The surface of flavin prenyltransferase UbiX that this binder covers is built from a loop, the helix that follows it, and a short strand with the start of another loop. It mixes leucines, methionines and prolines with polar and charged side chains.

The bacterial target has this sequence: MKQKKIIIAITGASGVIYGLKLVETLNQHKNISTFIIISNAGKKVLDLEIPNWKQKFSKYNLYSENQLEAPMASGSWQHNGMVIIPCSMATLGYIAMGIGNNLIHRAADVCLKEEKKLILVPRETPLNLIHLKNMMQLKQAGATILPPCPNFYTKPKTISDLINQLVAKVLDHLQIEHNLSPRWGDKKLFKNF

The starting design, a helical minibinder, has this sequence: SSSAEAFREVLRDVLGWLSPDNVRWLMRNVRESRDLSPEEKREFLAVLAEFLAMVKERERRNS

Predicted starting complex, target first:
Amino acid sequence: MKQKKIIIAITGASGVIYGLKLVETLNQHKNISTFIIISNAGKKVLDLEIPNWKQKFSKYNLYSENQLEAPMASGSWQHNGMVIIPCSMATLGYIAMGIGNNLIHRAADVCLKEEKKLILVPRETPLNLIHLKNMMQLKQAGATILPPCPNFYTKPKTISDLINQLVAKVLDHLQIEHNLSPRWGDKKLFKNF
Amino acid sequence: SSSAEAFREVLRDVLGWLSPDNVRWLMRNVRESRDLSPEEKREFLAVLAEFLAMVKERERRNS
């Protein structure tokens, strides 16, 4: 059984529940090890949106954004992908400009340099031209941009359905098997855009 | 190949977040940009016009 190592970064944007759900889902797999980085701004959003987040994350392998000695900062450390969920526009900008200096920025830059999977889940409306140009640059550098968008044709019945749809897309891009959302429905939904 | 195609790809990725007002605002930003060439402005505006039509149609269906 192959062990997979997945980096998850939670930054200061609304929707930290997507990050928590991804972490919980990945840790249901015996062959996946998770390495979780929570930015200082991400902790503030967690305090507001998931007040008991410290308890929920207490059993996981957590890193602070200041731990530049962590394995994911090194190009020689092997892993199977990094996901920034949610990805703030500030984090997006730092990575696009190559000027980041915290662990999240460093690990993302290593992914781009080493051609490892980097998935960015941005959440911002309205979008301005600077946001789009940063996304263009990152996409051209090899990152995957996965905004959390409701699927109108499935008409999700709960907030949990919306969260599961996004997490399922992330897992698909990581090539990790799951049963969160029927793939049959996903084909039909994506054809409408 | 062109930056216009990269722009189209990103807009496709974020299509679900766009409103007609957001697309119109982006069109203004493109017209007023000091960083885009006249050719890039023409190309980006053409792409935005396509997306404006798509987003307006989606809004009508959802109203």

All structures and outcomes here are computed predictions, and none has been tested by experiment. Each design is compared with the template, meaning the leading design at that point, from which it is made. The binder has 63 residues, so any higher residue number belongs to the target.

Does changing valine 30 to tyrosine, where the binder's second helix rests against the target's Leu129, make the association less stable? Yes, it is predicted to become far less stable. The variant has no reliable placement on the target, so its contacts cannot be described. Valine is compact, and a likely explanation is that a long aromatic side chain does not fit the space beside Leu129. The starting design remains the template.

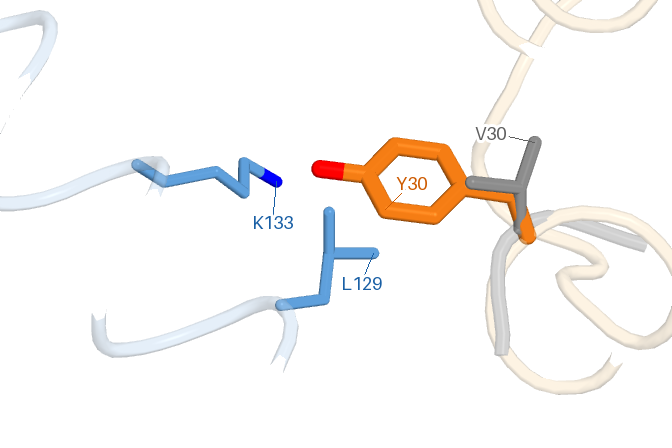
Valine 30 to tyrosine, overlaid on the earlier design's pose, with the old side chain in gray, the new one in orange and the target's Leu129 and Lys133 in blue. Only one of the repeated predictions is pictured each time, with dashes for its possible hydrogen bonds; a bond that most other predictions lack is treated as absent in the text.

In the binder's first helix, Phe7 lies against the target's Leu132 and Met136. Is complex formation favoured or disfavoured by changing phenylalanine 7 to glutamate? It is heavily disfavoured in the prediction, and the edit is dropped. Again no dependable binding arrangement emerges. Leucine and methionine offer nothing to compensate a carboxylate for the water it would lose, so the edit probably trades useful hydrophobic contact for a poorly placed charge.

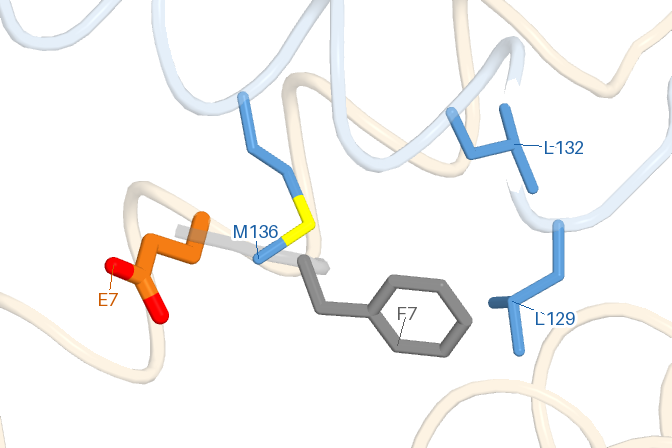
Phenylalanine 7 to glutamate, superimposed on the earlier design's pose, beside the target's Leu129, Leu132 and Met136.

Next door, the binder's Ala6 only grazes the target's Met136 and Gln140. With alanine 6 changed to leucine, would you expect a stronger or weaker binder? The prediction is a stronger one, and this design becomes the template. Leu6 settles against Met136, Lys139 and Gln140. Elsewhere, Phe44 in the binder's third helix gains contact with Met136, while Val10 loses contact with Leu132. The longer side chain probably fills space that alanine leaves open, covering both the methionine and the hydrocarbon portions of the lysine and glutamine.

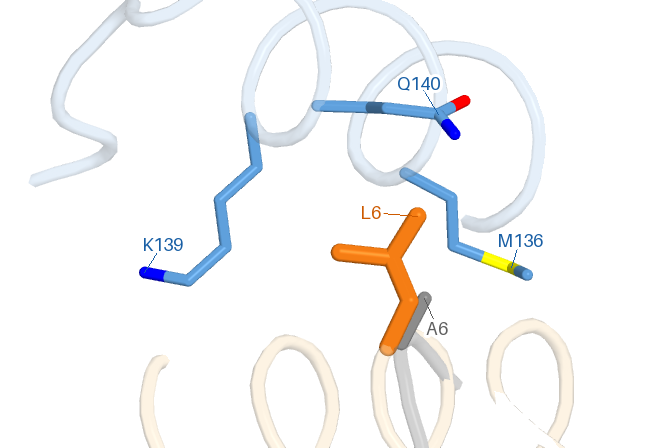
Alanine 6 to leucine, with the target's Met136, Lys139 and Gln140.

Consider serine 3 to alanine, leucine 6 to threonine and asparagine 22 to valine together. Ser3 brushes the target's Met136, and Leu6 meets Met136, Lys139 and Gln140. In the second helix, Asn22 sits against the target's Pro126 and hydrogen-bonds to the backbone of Leu127. Which is expected to bind more strongly, this design or the template? The template, by a wide predicted margin, so it stays.

Ala3 touches Met136 as lightly as serine does. Thr6 keeps Met136 and Gln140, even forming a hydrogen bond to the latter, but no longer reaches Lys139. Val22 has no lasting contact with the target, and the binder's Trp25 comes away from Pro126. Valine's side chain cannot hydrogen-bond, which makes position 22 a plausible cause, but the effects of these edits cannot be separated.

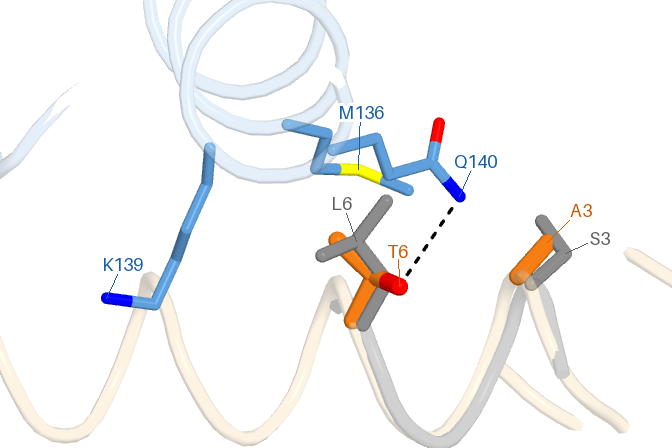
Leucine 6 to threonine and serine 3 to alanine, near the target's Met136, Lys139 and Gln140.

What is the expected binding outcome of changing glutamate 9 to tyrosine, at a first-helix position that leans on the target's Lys139? Binding is probably much diminished, and the template is kept. Tyr9 makes only glancing contact with the lysine, although the binder's Asp13 picks up contact with Pro147. Glutamate forms no salt bridge here in the model, but its negative charge may still suit the neighbourhood of Lys139 in a way that a neutral ring does not.

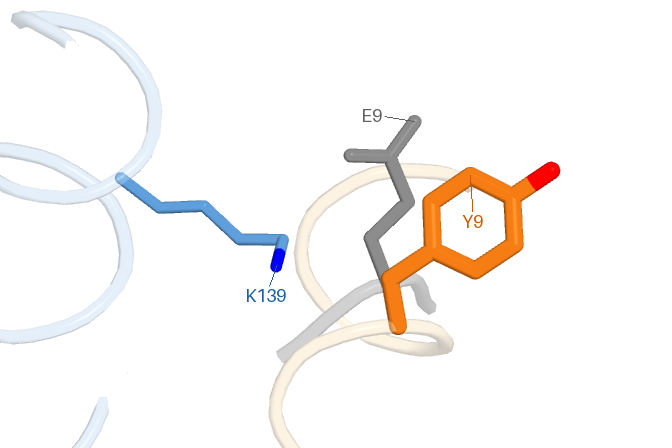
Glutamate 9 to tyrosine, beside the target's Lys139.

One helical turn along, the binder's Asp13 forms a salt bridge with that same Lys139. How does changing aspartate 13 to phenylalanine alter the interaction? The predicted interaction is greatly diminished, and the edit is discarded. Phe13 lies against the target's Lys139, Ile145 and Pro147, so it reaches more of the surface, but the salt bridge is gone. The added hydrophobic contact apparently cannot make up for the lost pairing of charges.

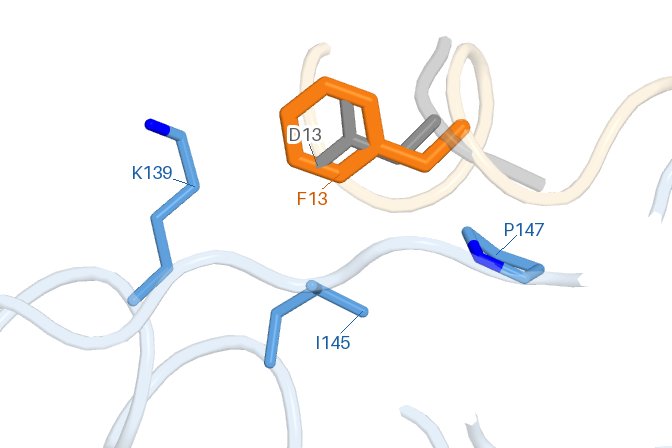
Aspartate 13 to phenylalanine, with the target's Lys139, Ile145 and Pro147.

In the binder's second helix, Asn29 touches the target's Leu129. Does changing asparagine 29 to glutamine make the association less stable? No, the modelled association becomes more stable, and this design is the new template. Gln29 contacts Asn128 as well as Leu129, and it hydrogen-bonds to the backbone of Leu129. The binder's Trp17 meanwhile loses a contact with Glu124. Glutamine carries the same amide as asparagine on a chain one carbon longer, and that extra reach probably brings it within bonding distance of the backbone.

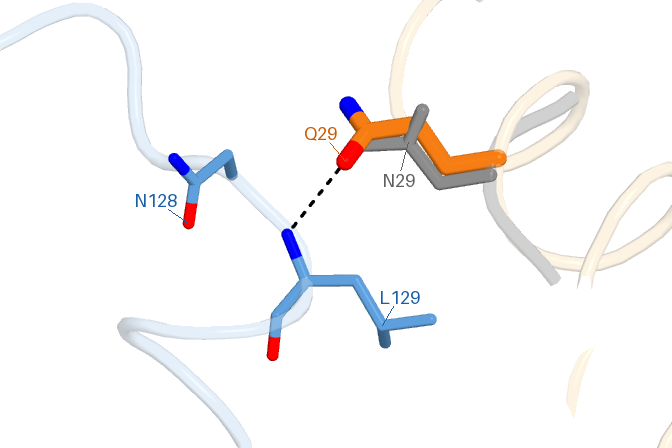
Asparagine 29 to glutamine, with the target's Asn128 and Leu129.

Is complex formation favoured or disfavoured by changing arginine 12 to glutamate, at a first-helix position with no regular contact with the target? Neither: predicted formation is about the same, and the template stands. Glu12 also stays clear of the target. Even a reversal of charge seems to matter little when the side chain has no partner across the interface.

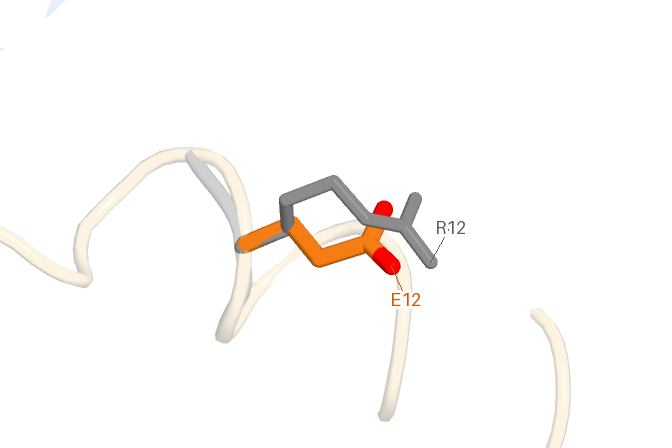
Arginine 12 to glutamate, with no target residue near enough to be drawn.

The binder's neighbouring Leu11 just skims the target's Leu132 in the template. If leucine 11 is changed to tyrosine, would you expect a stronger or weaker binder? A far weaker one is predicted, so leucine stays. The model finds no convincing position for this variant on the target. So faint an original contact does not explain the result, though the larger ring may crowd the interface or disturb the way the binder's own helices fit together.

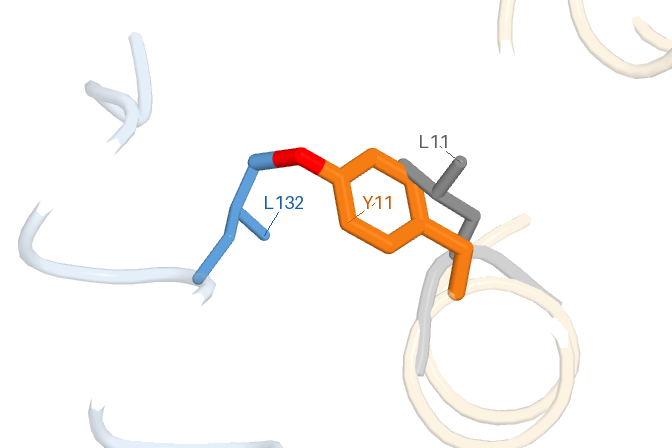
Leucine 11 to tyrosine, near the target's Leu132.

The binder's Phe7 still lies against the target's Leu132 and Met136. After changing phenylalanine 7 to isoleucine, which is expected to bind more strongly, the variant or the template? The template is far ahead in the prediction and is retained. Ile7 touches the same residues, but the binder's Trp25 loses Pro126 and Asn128, while Trp17 regains Glu124. Hydrophobic character alone seems insufficient here. A smaller, branched side chain may seat the binder differently, with effects that reach the second helix.

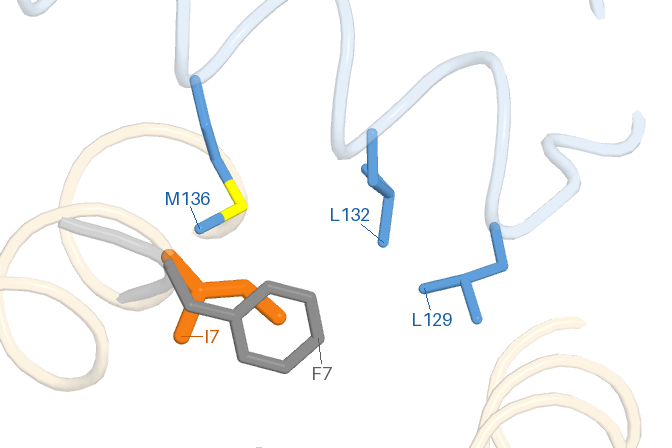
Phenylalanine 7 to isoleucine, with the target's Leu129, Leu132 and Met136.

What is the expected binding outcome of changing aspartate 13 to asparagine, at the binder's salt bridge to the target's Lys139? Binding is probably diminished, and aspartate is kept. Asn13 only brushes Lys139, Ile145 and Pro147, and Trp17 again picks up Glu124. Asparagine has nearly the shape of aspartate without its charge. Taken with the larger loss for phenylalanine, this suggests that the negative charge is what makes position 13 useful.

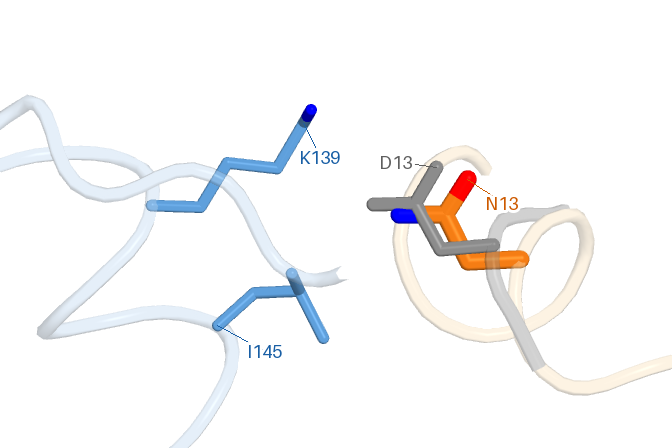
Aspartate 13 to asparagine, beside the target's Lys139 and Ile145.

On the present template, which carries Gln29, the binder's Glu9 still leans on the target's Lys139. How does changing glutamate 9 to tyrosine alter the interaction in this setting? The computed interaction is sharply diminished, and the edit is set aside. This time Tyr9 does rest against Lys139, and Asp13 again gains Pro147. Since the loss occurs whether the ring meets the lysine closely or lightly, the missing negative charge is a likelier cause than the missing contact.

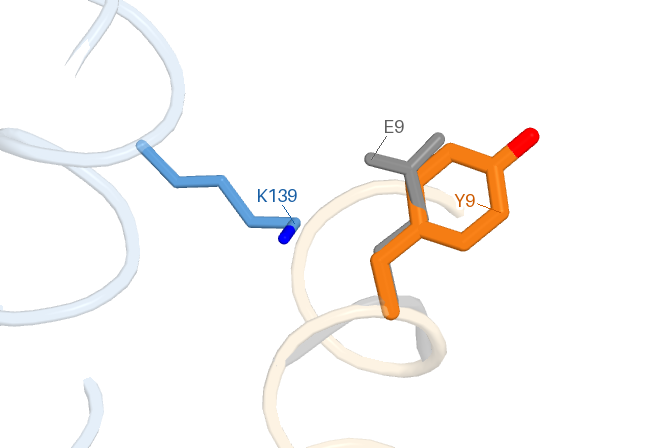
Glutamate 9 to tyrosine in the Gln29 design, next to the target's Lys139.

Does changing phenylalanine 7 to tryptophan, at the binder's contact with the target's Leu132 and Met136, make the association less stable? Yes, it is predicted to be much less stable, and the template is unchanged. Trp7 keeps both contacts and extends to Leu129, while Trp17 gains Glu124. These contacts alone do not account for the loss. With glutamate, isoleucine and tryptophan all faring badly, the site appears to need phenylalanine's particular size and shape as well as its hydrophobicity.

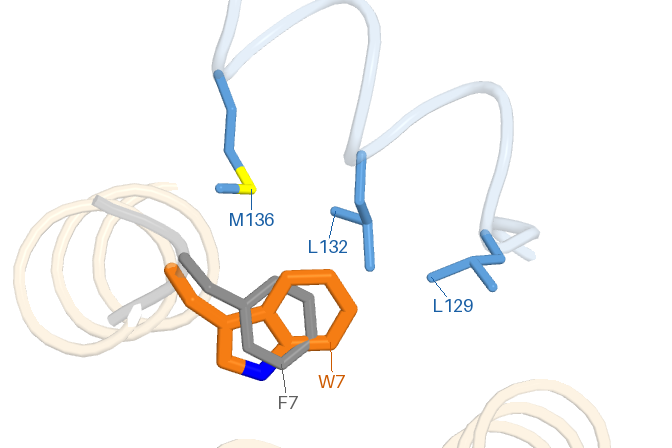
Phenylalanine 7 to tryptophan, with the target's Leu129, Leu132 and Met136.

Now take leucine 15 to phenylalanine, tryptophan 17 to methionine and serine 33 to aspartate together. In the template, neither Leu15 in the first helix nor Ser33 in the loop after the second helix keeps hold of the target. Trp17 lies against the target's Arg123, Thr125, Pro147, Pro148 and Cys149. Is complex formation favoured or disfavoured by these edits? It is favoured in the prediction, and all three are carried into a new template.

Phe15 remains out of regular contact. Met17 keeps Pro147 but otherwise takes different partners, Pro122, Glu124 and Leu127. Asp33 rests against Leu129 and forms a salt bridge with Lys133, and the binder's Asp13 gains contact with Ile145. The new charge pair may help, as may a flexible methionine that adapts to the target's loops, but no design tests any of these edits alone.

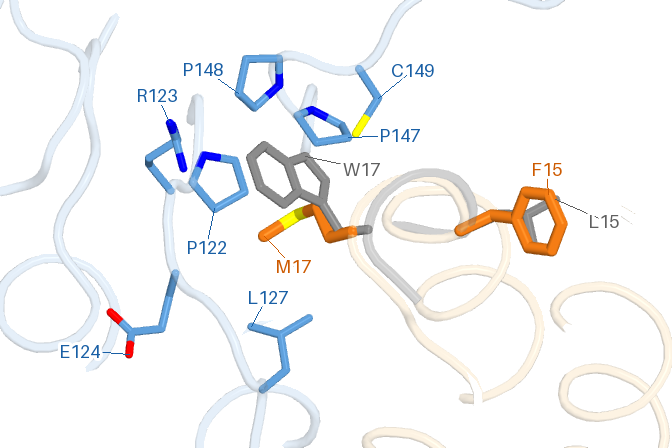
Tryptophan 17 to methionine and leucine 15 to phenylalanine, with the target's Pro122, Arg123, Glu124, Leu127, Pro147, Pro148 and Cys149.

In the same binder loop as Asp33, Leu36 sits against the target's Lys133. With leucine 36 changed to threonine, would you expect a stronger or weaker binder? Neither: predicted binding is comparable to before, and the template keeps its leucine. Thr36 hydrogen-bonds to Lys133 instead. Lysine offers both a hydrocarbon stem and a charged tip, so one kind of contact may simply replace another of similar worth.

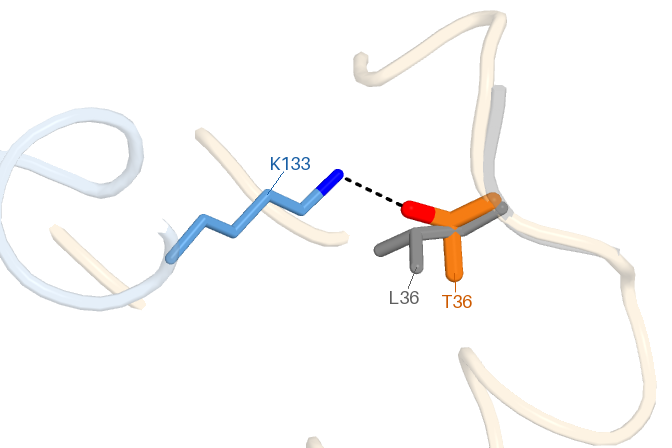
Leucine 36 to threonine, beside the target's Lys133.

Suppose phenylalanine 7 to methionine, methionine 17 to glutamate and asparagine 22 to leucine are combined. Phe7 meets the target's Leu132 and Met136, Met17 meets Pro122, Glu124, Leu127 and Pro147, and Asn22 touches Pro126 while hydrogen-bonding to the Leu127 backbone. Which is expected to bind more strongly, this design or the template? The template is predicted to bind far more strongly and is kept.

Met7 retains phenylalanine's partners, but Glu17 touches only Cys149, and Leu22 meets Leu127 without the hydrogen bond. Elsewhere, Val10 and Leu11 gain Leu132 and Val14 gains Pro147, while Asp13 loses Ile145, Val14 loses Met135 and Trp25 loses Pro126. Any of the edits could be responsible: one alters a sensitive position, one brings a negative charge to a site beside Glu124, and one removes a link to the target's backbone.

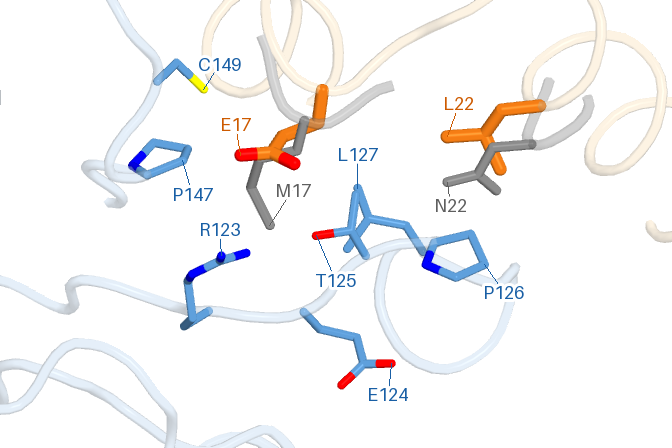
Methionine 17 to glutamate and asparagine 22 to leucine, with the target's Arg123, Glu124, Thr125, Pro126, Leu127, Pro147 and Cys149.

The best design overall therefore carries Leu6, Phe15, Met17, Gln29 and Asp33. It is predicted to bind far better than the starting design, and its interface is modelled with confidence.

Its sequence is: SSSAELFREVLRDVFGMLSPDNVRWLMRQVREDRDLSPEEKREFLAVLAEFLAMVKERERRNS

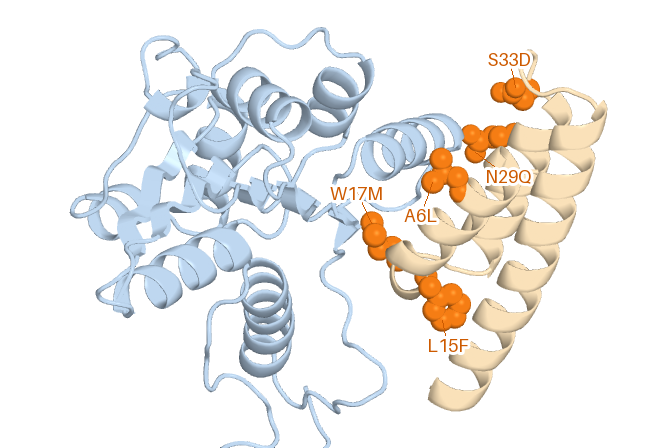
The whole final complex, with the target in pale blue, the binder in pale orange and the side chains that differ from the start as orange spheres.

For this target, the predictions favour a closely fitted hydrophobic centre over Leu129, Leu132, Met135 and Met136. The binder supplies it with leucine at 6, phenylalanine at 7 and compact valine at 30, supported by Val10, Val14, Leu26 and Phe44. Around that centre, they favour acidic residues near the target's lysines: Glu9 and Asp13 at Lys139, and possibly Asp33 at Lys133. Along the target's loop, they favour amides that reach the backbone, Gln29 to Leu129 and probably Asn22 to Leu127, with Trp25 covering Pro126 and Asn128. Methionine at 17 is part of the preferred design, though its own contribution is unresolved.

The predictions argue against tyrosine at 11 or 30, against a charged, branched or larger replacement for Phe7, and against removing the negative charge at 9 or 13, even when the new side chain touches more of the target. Positions 12 and 36 tolerate the edits tried and look like the safer places to vary.